# Side-chain swaps in a minibinder against RNA polymerase subunit sigma-24

The target is RNA polymerase subunit sigma-24 from Planctomycetota.

Target sequence, possibly a single domain of the protein: MKVARERDRRAWMSDIVDRYEGPLVRYAARITGDLHLAGDVVQETFLRLCRKEERDEEDHIAEWLFTVCRNRAIDALRRGKYRRSLNGAEPPETAVSSPDTIGKREEEDRMVKELEQLPKPQQEVLRLKFQEGLSYREIGRITGNSVTNVGFLIHTGLKRLRERLAGADLTPST

Starting minibinder sequence: PPGYTEEEALGLLLTAVYQGTPEEAREARRAYARFFRGEITLEELAAEAQRVLEANPEYRWVFQ

Modelled complex:
Amino acid sequence: MKVARERDRRAWMSDIVDRYEGPLVRYAARITGDLHLAGDVVQETFLRLCRKEERDEEDHIAEWLFTVCRNRAIDALRRGKYRRSLNGAEPPETAVSSPDTIGKREEEDRMVKELEQLPKPQQEVLRLKFQEGLSYREIGRITGNSVTNVGFLIHTGLKRLRERLAGADLTPST
Amino acid sequence: PPGYTEEEALGLLLTAVYQGTPEEAREARRAYARFFRGEITLEELAAEAQRVLEANPEYRWVFQ
């Protein structure tokens, strides 16, 4: 029945938005460097989901959402760079860089800070894997990498993270 | 405790930092900090990672 199926799809869509909006906004913000732009990217991503015909929603929805979100975020970043170039202004500081300078937790927060200093491909893959819970296969599809290369980026990223933290007066156990 | 490598234990704990409750994330960051300061061994880090996995069995995808 068309009406019942459309209500079921609308309920499903609402669940998808509730589940993925936060993850997509934080992922897009890492690409764009701008929380407001990231919000626009995510709204466009959901608009594309809404306007598209039937898809494999259950098994591939996360992969699809992150792929579209990534592509829109890169495009939005390019448009932001173009506008800044025309204005001659330096890139704007990211709105997500809030100064939470609580020194009593500096050691606990160091891991996140060092993650942000890794090469961008390693950062992206680590976040998609450990922050967003995606599989190697999904990450490969989202980023255009082979499963083997995703594994290499994760390994190299974690190794470099360990080295940076160990260089701050930490030693591995023997 | 299980034979997690350092990389595996750090991956599980990083997952807890990102996806855990505020308390789980705090404990994972604490385990990281203590490990890097030399206050706990790799074996103790792996035990913490195992507790994270037991509390969150779905994190098994970390190894996929």
């Amino acid at each position: 029945m068309k009406v019942a199926r459309e209500r079921d799809r609308r309920a499903w869509m609402s669940d998808i938005v509730d589940r993925y909006e936060g993850p997509l906004v934080r992922y897009a913000a890492r690409i764009t460097g701008d929380l407001h732009l990231a919000g626009d990217v995510v709204q466009e991503t959901f608009l594309r989901l809404c306007r598209k015909e039937e898809r494999d929603e259950e098994d591939h929805i996360a992969e699809w959402l992150f792929t579209v979100c990534r592509n829109r975020a890169i495009d939005a970043l390019r448009r932001g760079k173009y506008r800044r170039s025309l204005n001659g202004a330096e890139p704007p500081e990211t709105a997500v860089s809030s100064p939470d300078t609580i020194g009593k937790r500096e050691e606990e927060d160091r891991m996140v800070k060092e993650l942000e200093q890794l090469p961008k491909p390693q950062q992206e893959v680590l976040r998609l894997k450990f922050q967003e819970g995606l599989s190697y296969r999904e990450i490969g599809r989202i980023t255009g990498n082979s499963v083997t290369n995703v594994g290499f980026l994760i390994h190299t990223g974690l190794k470099r993270l360990r080295e940076r933290l160990a260089g701050a007066d930490l030693t591995p156990s023997t | 405790p299980p034979g997690y490598t350092e990389e595996e234990a750090l991956g599980l704990l990083l997952t807890a930092v990102y996806q855990g409750t505020p308390e789980e994330a705090r404990e994972a960051r604490r385990a990281y900090a203590r490990f890097f300061r030399g206050e706990i061994t790799l074996e103790e880090l792996a035990a913490e990672a195992q507790r994270v996995l037991e509390a969150n069995p779905e994190y098994r995808w970390v190894f996929q």

Every structure and binding effect described here is a computational prediction, not a measurement.

## Design 1: E7S and L14G

Together, E7S and L14G are predicted to impair binding. In the starting binder's first helix, E7 hydrogen-bonds to target H155 and lies against H155 and L158, while L14 meets target M111 and F130. The variant cannot be placed reliably on the target. Glycine removes a hydrophobic side chain and tends to loosen a helix, and serine has less reach than glutamate, so either swap could be responsible. The starting design remains the incumbent, the best so far.

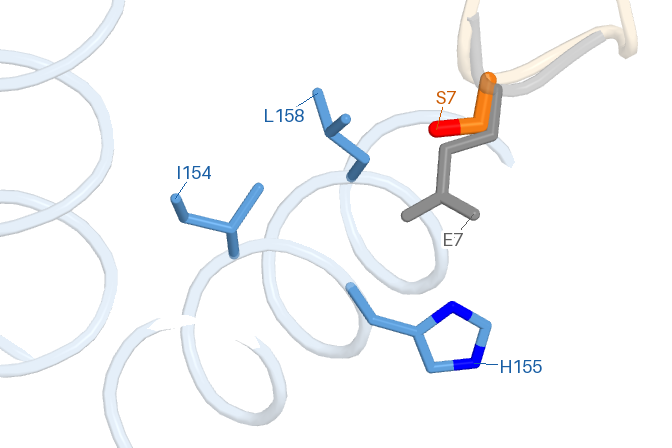
E7S laid onto the earlier pose near target I154, H155 and L158, with the old side chain gray, the new one orange and target residues blue. Dashes in these pictures mark polar contacts in a single prediction; only those that persist from model to model count as bonds in the text.

## Design 2: E6G and V62L

In the mutant carrying E6G and V62L, predicted binding is diminished. The incumbent's E6 forms a salt bridge with target R162, and its V62, in helix 4, touches target F130 and makes a backbone hydrogen bond to K129. No dependable bound arrangement emerges for the variant. Losing the charge pair is a plausible cause, though the longer leucine may also fit poorly. Neither swap is kept.

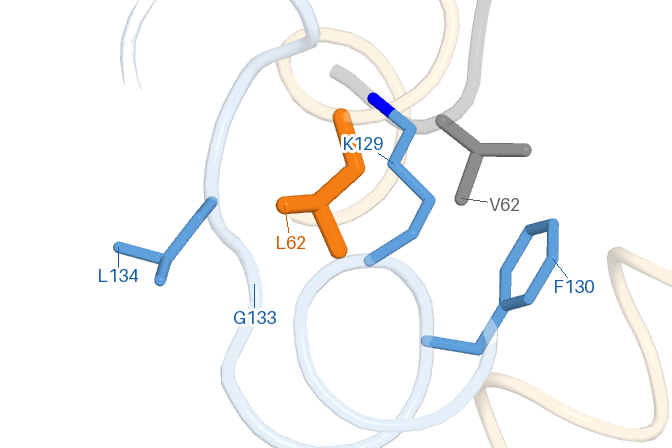
V62L superimposed on the earlier pose, beside target K129, F130, G133 and L134.

## Design 3: T15V and L42Q

For T15V with L42Q, the computed call is no real difference. Valine turns the glancing contact between binder T15 and target F130 into proper packing, while position 42, in helix 3, stays out of the interface. Elsewhere, binder R26 comes against target E108, and binder R29 forms a salt bridge with it. These added contacts bring no evident benefit, and the incumbent stands.

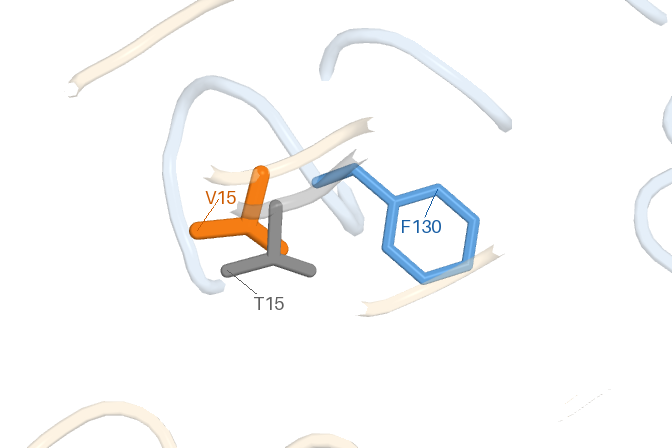
T15V next to target F130.

## Design 4: E7V

Introducing E7V keeps the binder's predicted affinity about the same. Valine gives up the hydrogen bond and packing with target H155 and, as the binder shifts, settles against target L158 and K159. The hydrogen bond thus appears dispensable, at least when nonpolar contact can stand in for it. The incumbent retains E7.

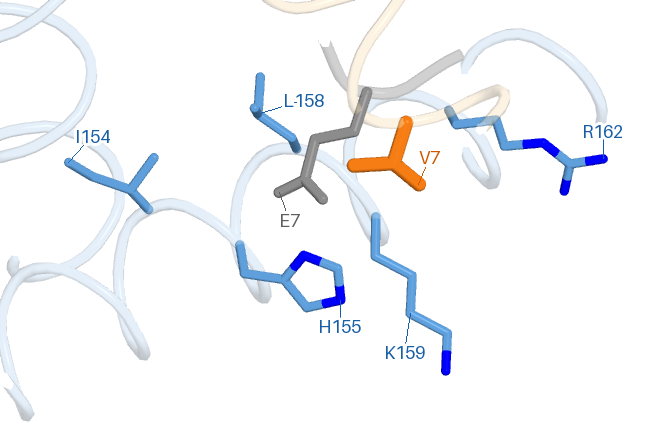
E7V among target I154, H155, L158, K159 and R162.

## Design 5: V17Y and W61E

Pairing V17Y with W61E hardly moves modelled binding. Binder position 17 trades target M111 for V112, and binder Y18 loses target L115. Glutamate at 61 keeps none of the tryptophan's contacts: packing with target K129, F130 and G133, and a backbone hydrogen bond to K129. The contacts do not explain why this costs so little, and one swap may offset the other. Neither is adopted.

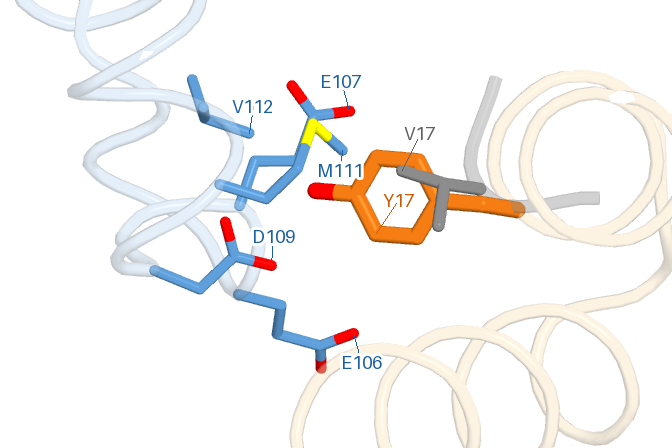
V17Y with target E107, D109, M111 and V112.

## Design 6: Y18R and R37P

The mutant with Y18R and R37P shows diminished binding in the prediction. Binder Y18 ordinarily rests against target L115, F130 and Q131, whereas R37, in helix 2, has no lasting partner on the target. The variant's placement is uncertain. Arginine replaces an aromatic ring with a flexible, charged chain, and proline can disrupt a helix, so this design cannot separate the two effects. The incumbent is unchanged.

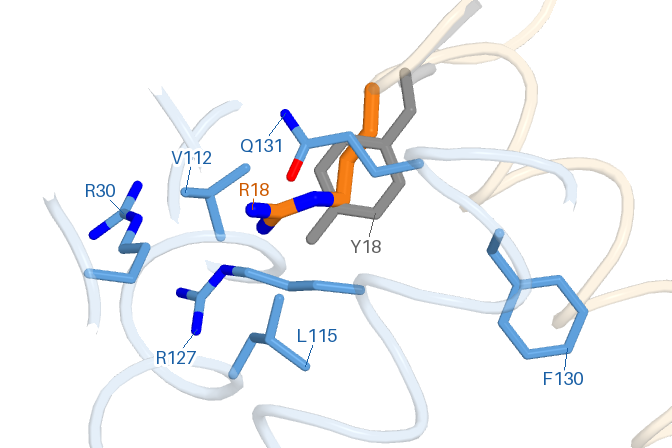
Y18R laid onto the earlier pose, near target L115, R127, F130 and Q131.

## Design 7: Y18R

For Y18R alone, the predicted call is worse. Again no trustworthy pose results, so arginine is enough to do harm without the proline. The ring probably matters because it offers target L115, F130 and Q131 a broad, mostly nonpolar face, and a positive charge near target R127 may add repulsion. Y18 stays.

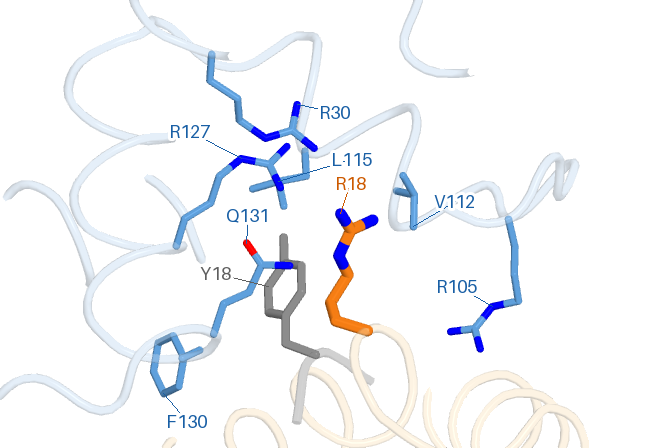
Y18R with target V112, L115, R127, F130 and Q131.

## Design 8: A33I

Introducing A33I greatly raises predicted affinity. Alanine at this helix 2 position makes no sustained contact, but isoleucine reaches target E107 and L165. Helix 1 also gains contacts: binder L14 with target L115, binder T15 with target F130, and binder Y18 with target R127. The larger hydrophobic side chain seems to fill unused space and help seat both helices. The A33I design becomes the incumbent.

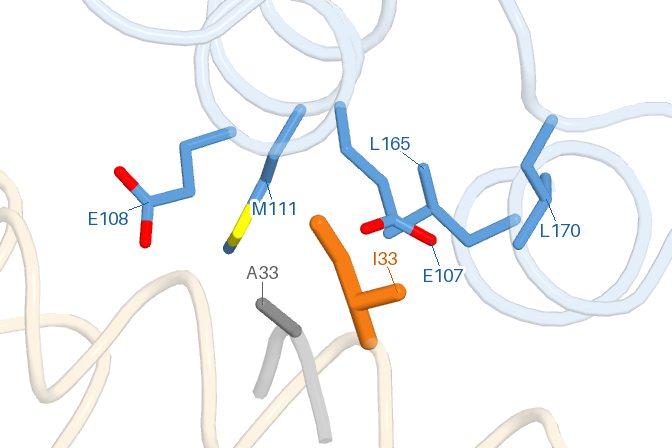
A33I amid target E107, E108, M111, L165 and L170.

## Design 9: Q19R

Q19R is predicted to improve binding. In the incumbent, this helix 1 glutamine lies against target Q131 and hydrogen-bonds to its backbone. Arginine does the same, while also bringing its positive charge close to the target's own R26, which would ordinarily be unfavorable. The contacts therefore do not account for the gain. Q19R is carried forward alongside A33I.

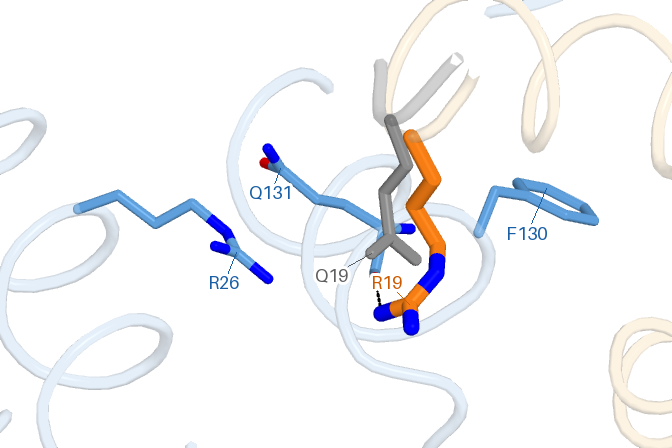
Q19R near target R26, F130 and Q131.

## Design 10: V17W

In the V17W mutant, computed binding is sharply diminished. Valine touches only target M111, whereas tryptophan spreads over M111, V112 and L115, and binder E7 picks up packing with target H155. However, binder L14 loses target L115, binder T15 loses target F130, and binder R29 loses its hydrogen bond to the backbone of target E108. The bulky indole may win its contacts at the expense of more useful ones. The incumbent keeps V17.

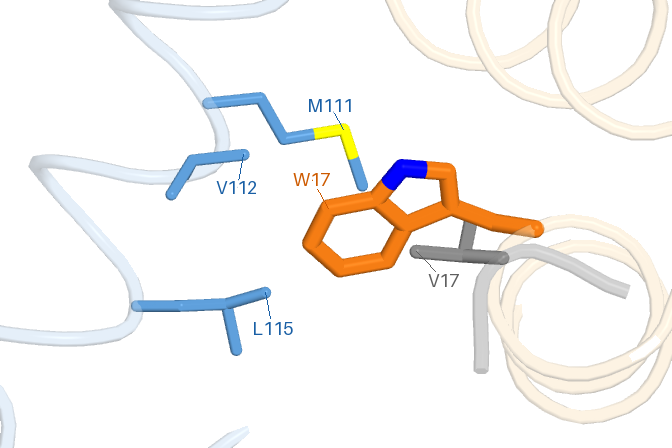
V17W beside target M111, V112 and L115.

## Design 11: F36M

For F36M, the modelled call is worse. Binder F36, in helix 2, lies across target L161, R162 and L165. Methionine holds the latter two but loses L161, and a new contact between binder Y32 and target L165 does not make up the difference. A rigid, flat ring probably covers this stretch of target helix better than a flexible chain. The swap is dropped.

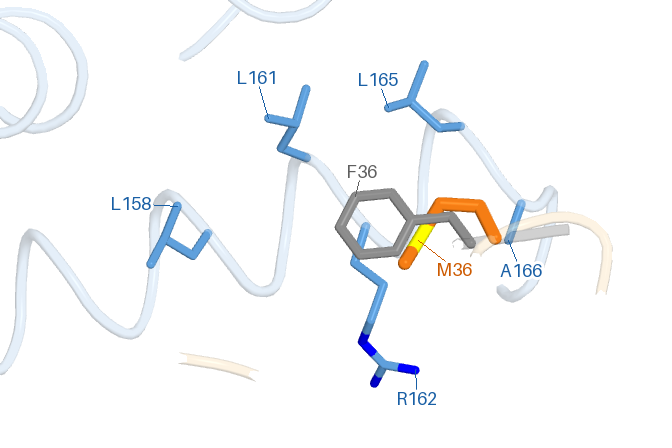
F36M with target L158, L161, R162, L165 and A166.

## Design 12: R29H

Introducing R29H lowers predicted affinity by a wide margin. From helix 2, the arginine runs along target E108 and M111 and hydrogen-bonds to the E108 backbone, whereas histidine retains only M111.

The binder also shifts. Its L14 moves from target L115 to M111, its Y18 moves from target R127 to L115, its T15 leaves target F130, and its E7 gains packing with target H155. Histidine may be too short to maintain a link that helps orient the binder. R29 is retained.

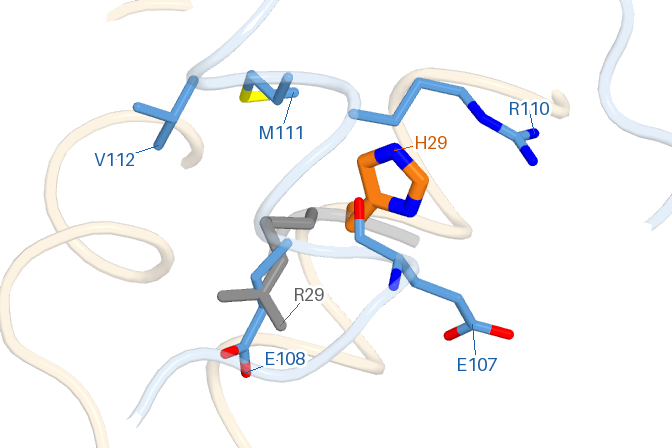
R29H near target E107, E108, R110, M111 and V112.

## Design 13: R26K

R26K leaves expected binding essentially unmoved. The binder's R26, in helix 2, leans on target E108, while lysine finds no stable contact. That interaction appears to be peripheral, although the swap preserves the positive charge and so says little about whether charge matters here. The incumbent stands.

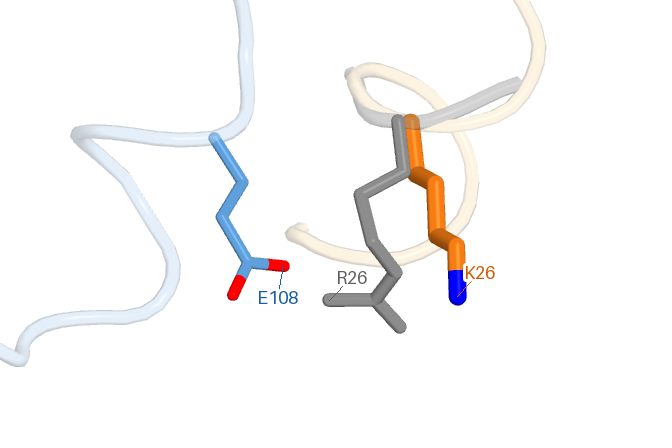
Binder swap R26K beside target E108.

## Design 14: Y32M and W61F

In the mutant combining Y32M and W61F, predicted binding is enhanced. Methionine at 32 keeps the tyrosine's contact with target M111 but gives up L161. Phenylalanine at 61 preserves the tryptophan's packing with target F130 and G133, along with the backbone hydrogen bond to K129.

Elsewhere, binder E7 gains packing with target H155, and binder Q64 forms a hydrogen bond with target Y136, backbone to backbone. Binder R29 leaves target E108, hydrogen bond included, for D109, and binder V17 loses target M111. The smaller side chains may let the surfaces settle together better, but neither swap can be credited alone. Both enter the incumbent.

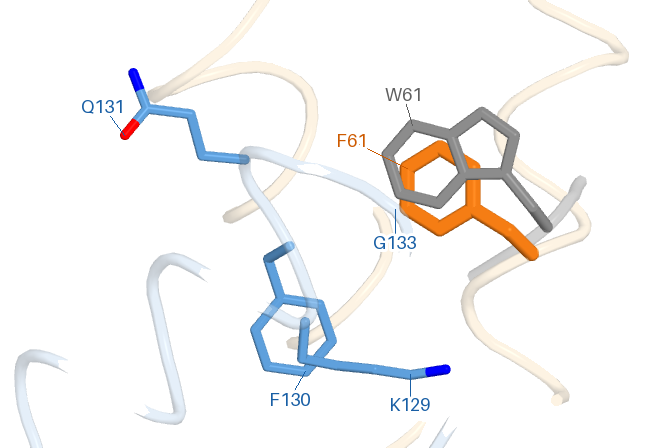
W61F with target K129, F130, Q131 and G133.

## Design 15: F36Y

For F36Y, the computed call is little or no difference. Phenylalanine now contacts target L161, R162, L165 and A166, and tyrosine keeps all but A166. Set beside F36M, this suggests that the aromatic ring and its reach to target L161 are what count, with the hydroxyl merely tolerated. F36 remains.

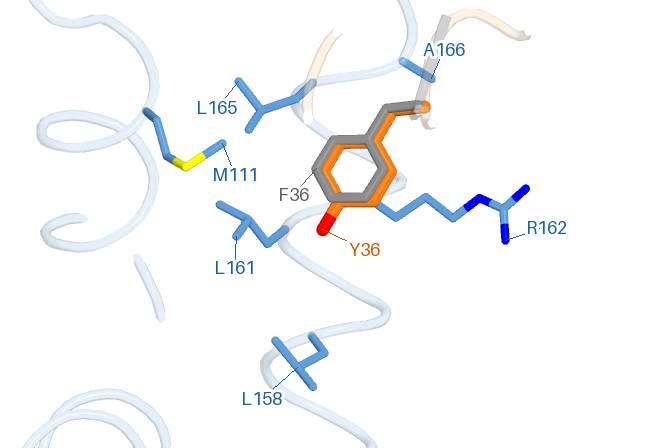
F36Y among target L161, R162, L165 and A166.

## Design 16: L14K and F36Q

Introducing L14K and F36Q steeply lowers predicted affinity. The incumbent's L14 sits against target L115 and F130, and its F36 covers the patch around target L161 and L165. With both replaced, no convincing complex is predicted. Burying a charge or an amide against nonpolar surface costs favorable interactions with water, which is a likely explanation, though each swap's share is unknown. Neither is kept.

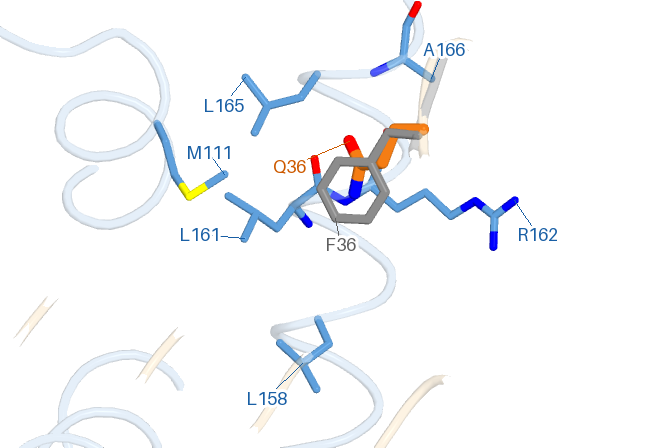
F36Q overlaid on the earlier pose, near target L161, R162, L165 and A166.

## Design 17: F61H

F61H is not expected to move binding appreciably. Phenylalanine meets target F130 and G133 and makes a backbone hydrogen bond to K129, whereas histidine only grazes K129 and G133. Binder R19 also loses its hydrogen bond to the backbone of target Q131. Like the design containing W61E, this suggests that position 61 contributes less than its contacts imply. The incumbent keeps F61.

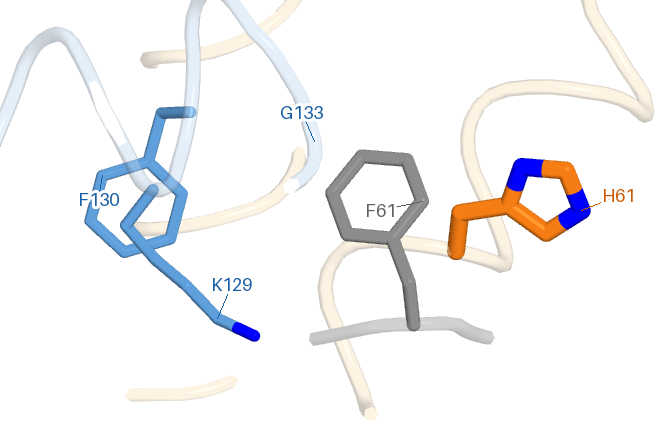
F61H next to target K129, F130 and G133.

## Design 18: Y18T and F35V

The mutant bearing Y18T and F35V has greatly diminished modelled binding. Binder Y18 spans target L115, R127, F130 and Q131, but threonine reaches only Q131. Position 35, in helix 2, just brushes target R162 with either side chain.

Binder V17 regains target M111, while binder L14, R29 and I33 lose their packing with target L115, D109 and M111, respectively. Given the Y18R result, the missing tyrosine ring is the likelier cause, although F35V could disturb the binder's own fold. The incumbent is unchanged.

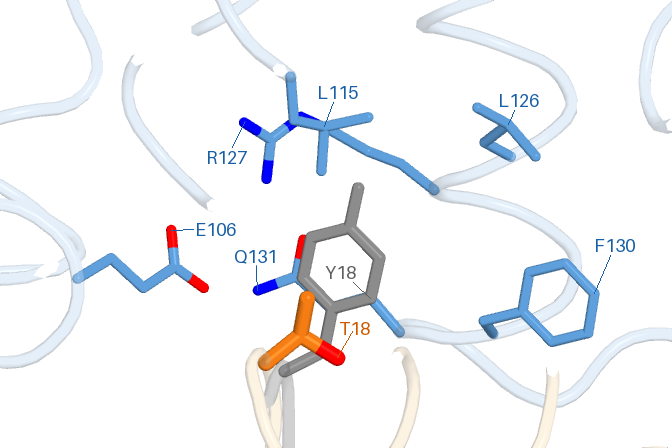
Y18T with target L115, R127, F130 and Q131.

## Design 19: L14F and F36D

For L14F with F36D, the predicted call is far worse. In a shifted pose, binder position 14 abandons target L115 and F130 for M111, L158, L161 and L165. Aspartate at 36 forms a salt bridge with target R162 and touches A166, but no longer covers L161 or L165.

Binder V17 gains target M111, while binder Y18, R19 and R29 lose their packing with target R127, Q131 and D109, respectively. The new ring may be drawn toward the patch that F36 vacates, pulling helix 1 out of place. Neither swap is tested alone, and neither is kept.

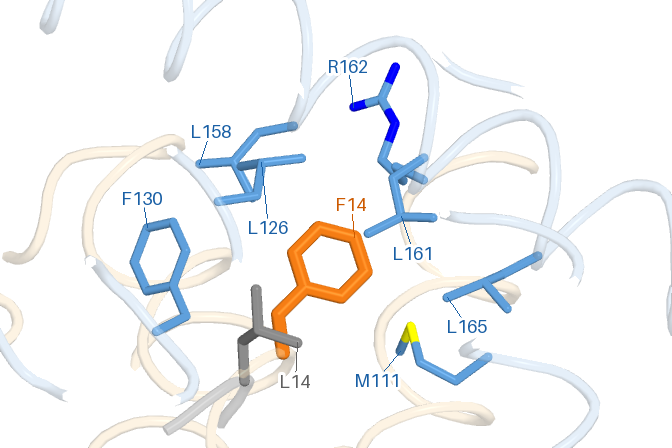
L14F amid target M111, F130, L158, L161 and L165.

## The design with Q19R, Y32M, A33I and W61F

Design 14 is the best overall. It carries Q19R, Y32M, A33I and W61F, has a confidently modelled interface, and is predicted to bind far better than the starting design.

Final sequence: PPGYTEEEALGLLLTAVYRGTPEEAREARRAMIRFFRGEITLEELAAEAQRVLEANPEYRFVFQ

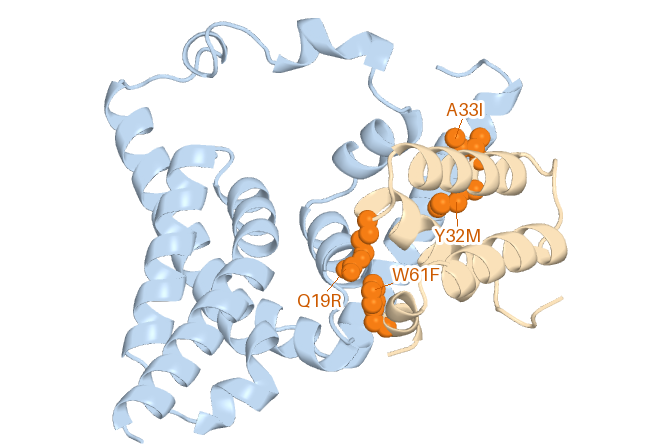
The whole final complex, with the target pale blue, the binder pale orange and the side chains that differ from the start as orange spheres.

## What the target wants from a binder

The predictions favor well-fitted hydrophobic side chains on two parts of the target. Around target L115 and F130, binder helix 1 does best with leucine at 14 and tyrosine at 18, the evidence being more direct for 18. Around target M111, L161 and L165, helix 2 does best with isoleucine at 33 and an aromatic ring, phenylalanine or tyrosine, at 36.

Around these patches, the predictions favor arginine at binder position 29, which ends in a salt bridge with target D109, and at 19, beside target Q131. Binder E6 pairs with target R162 and binder V62 rests on target F130, though the two are tested only together. Binder M32 and F61 are likewise favored as a pair. Positions 7, 15, 26 and 61 tolerate some variation.

The predictions argue against tryptophan at 17, arginine at 18, histidine at 29 and methionine at 36. Designs that put small, polar or charged residues at 14, 18 or 36 also fare poorly. An added contact or salt bridge is no guarantee of better predicted binding, especially when the rest of the interface is displaced along with it.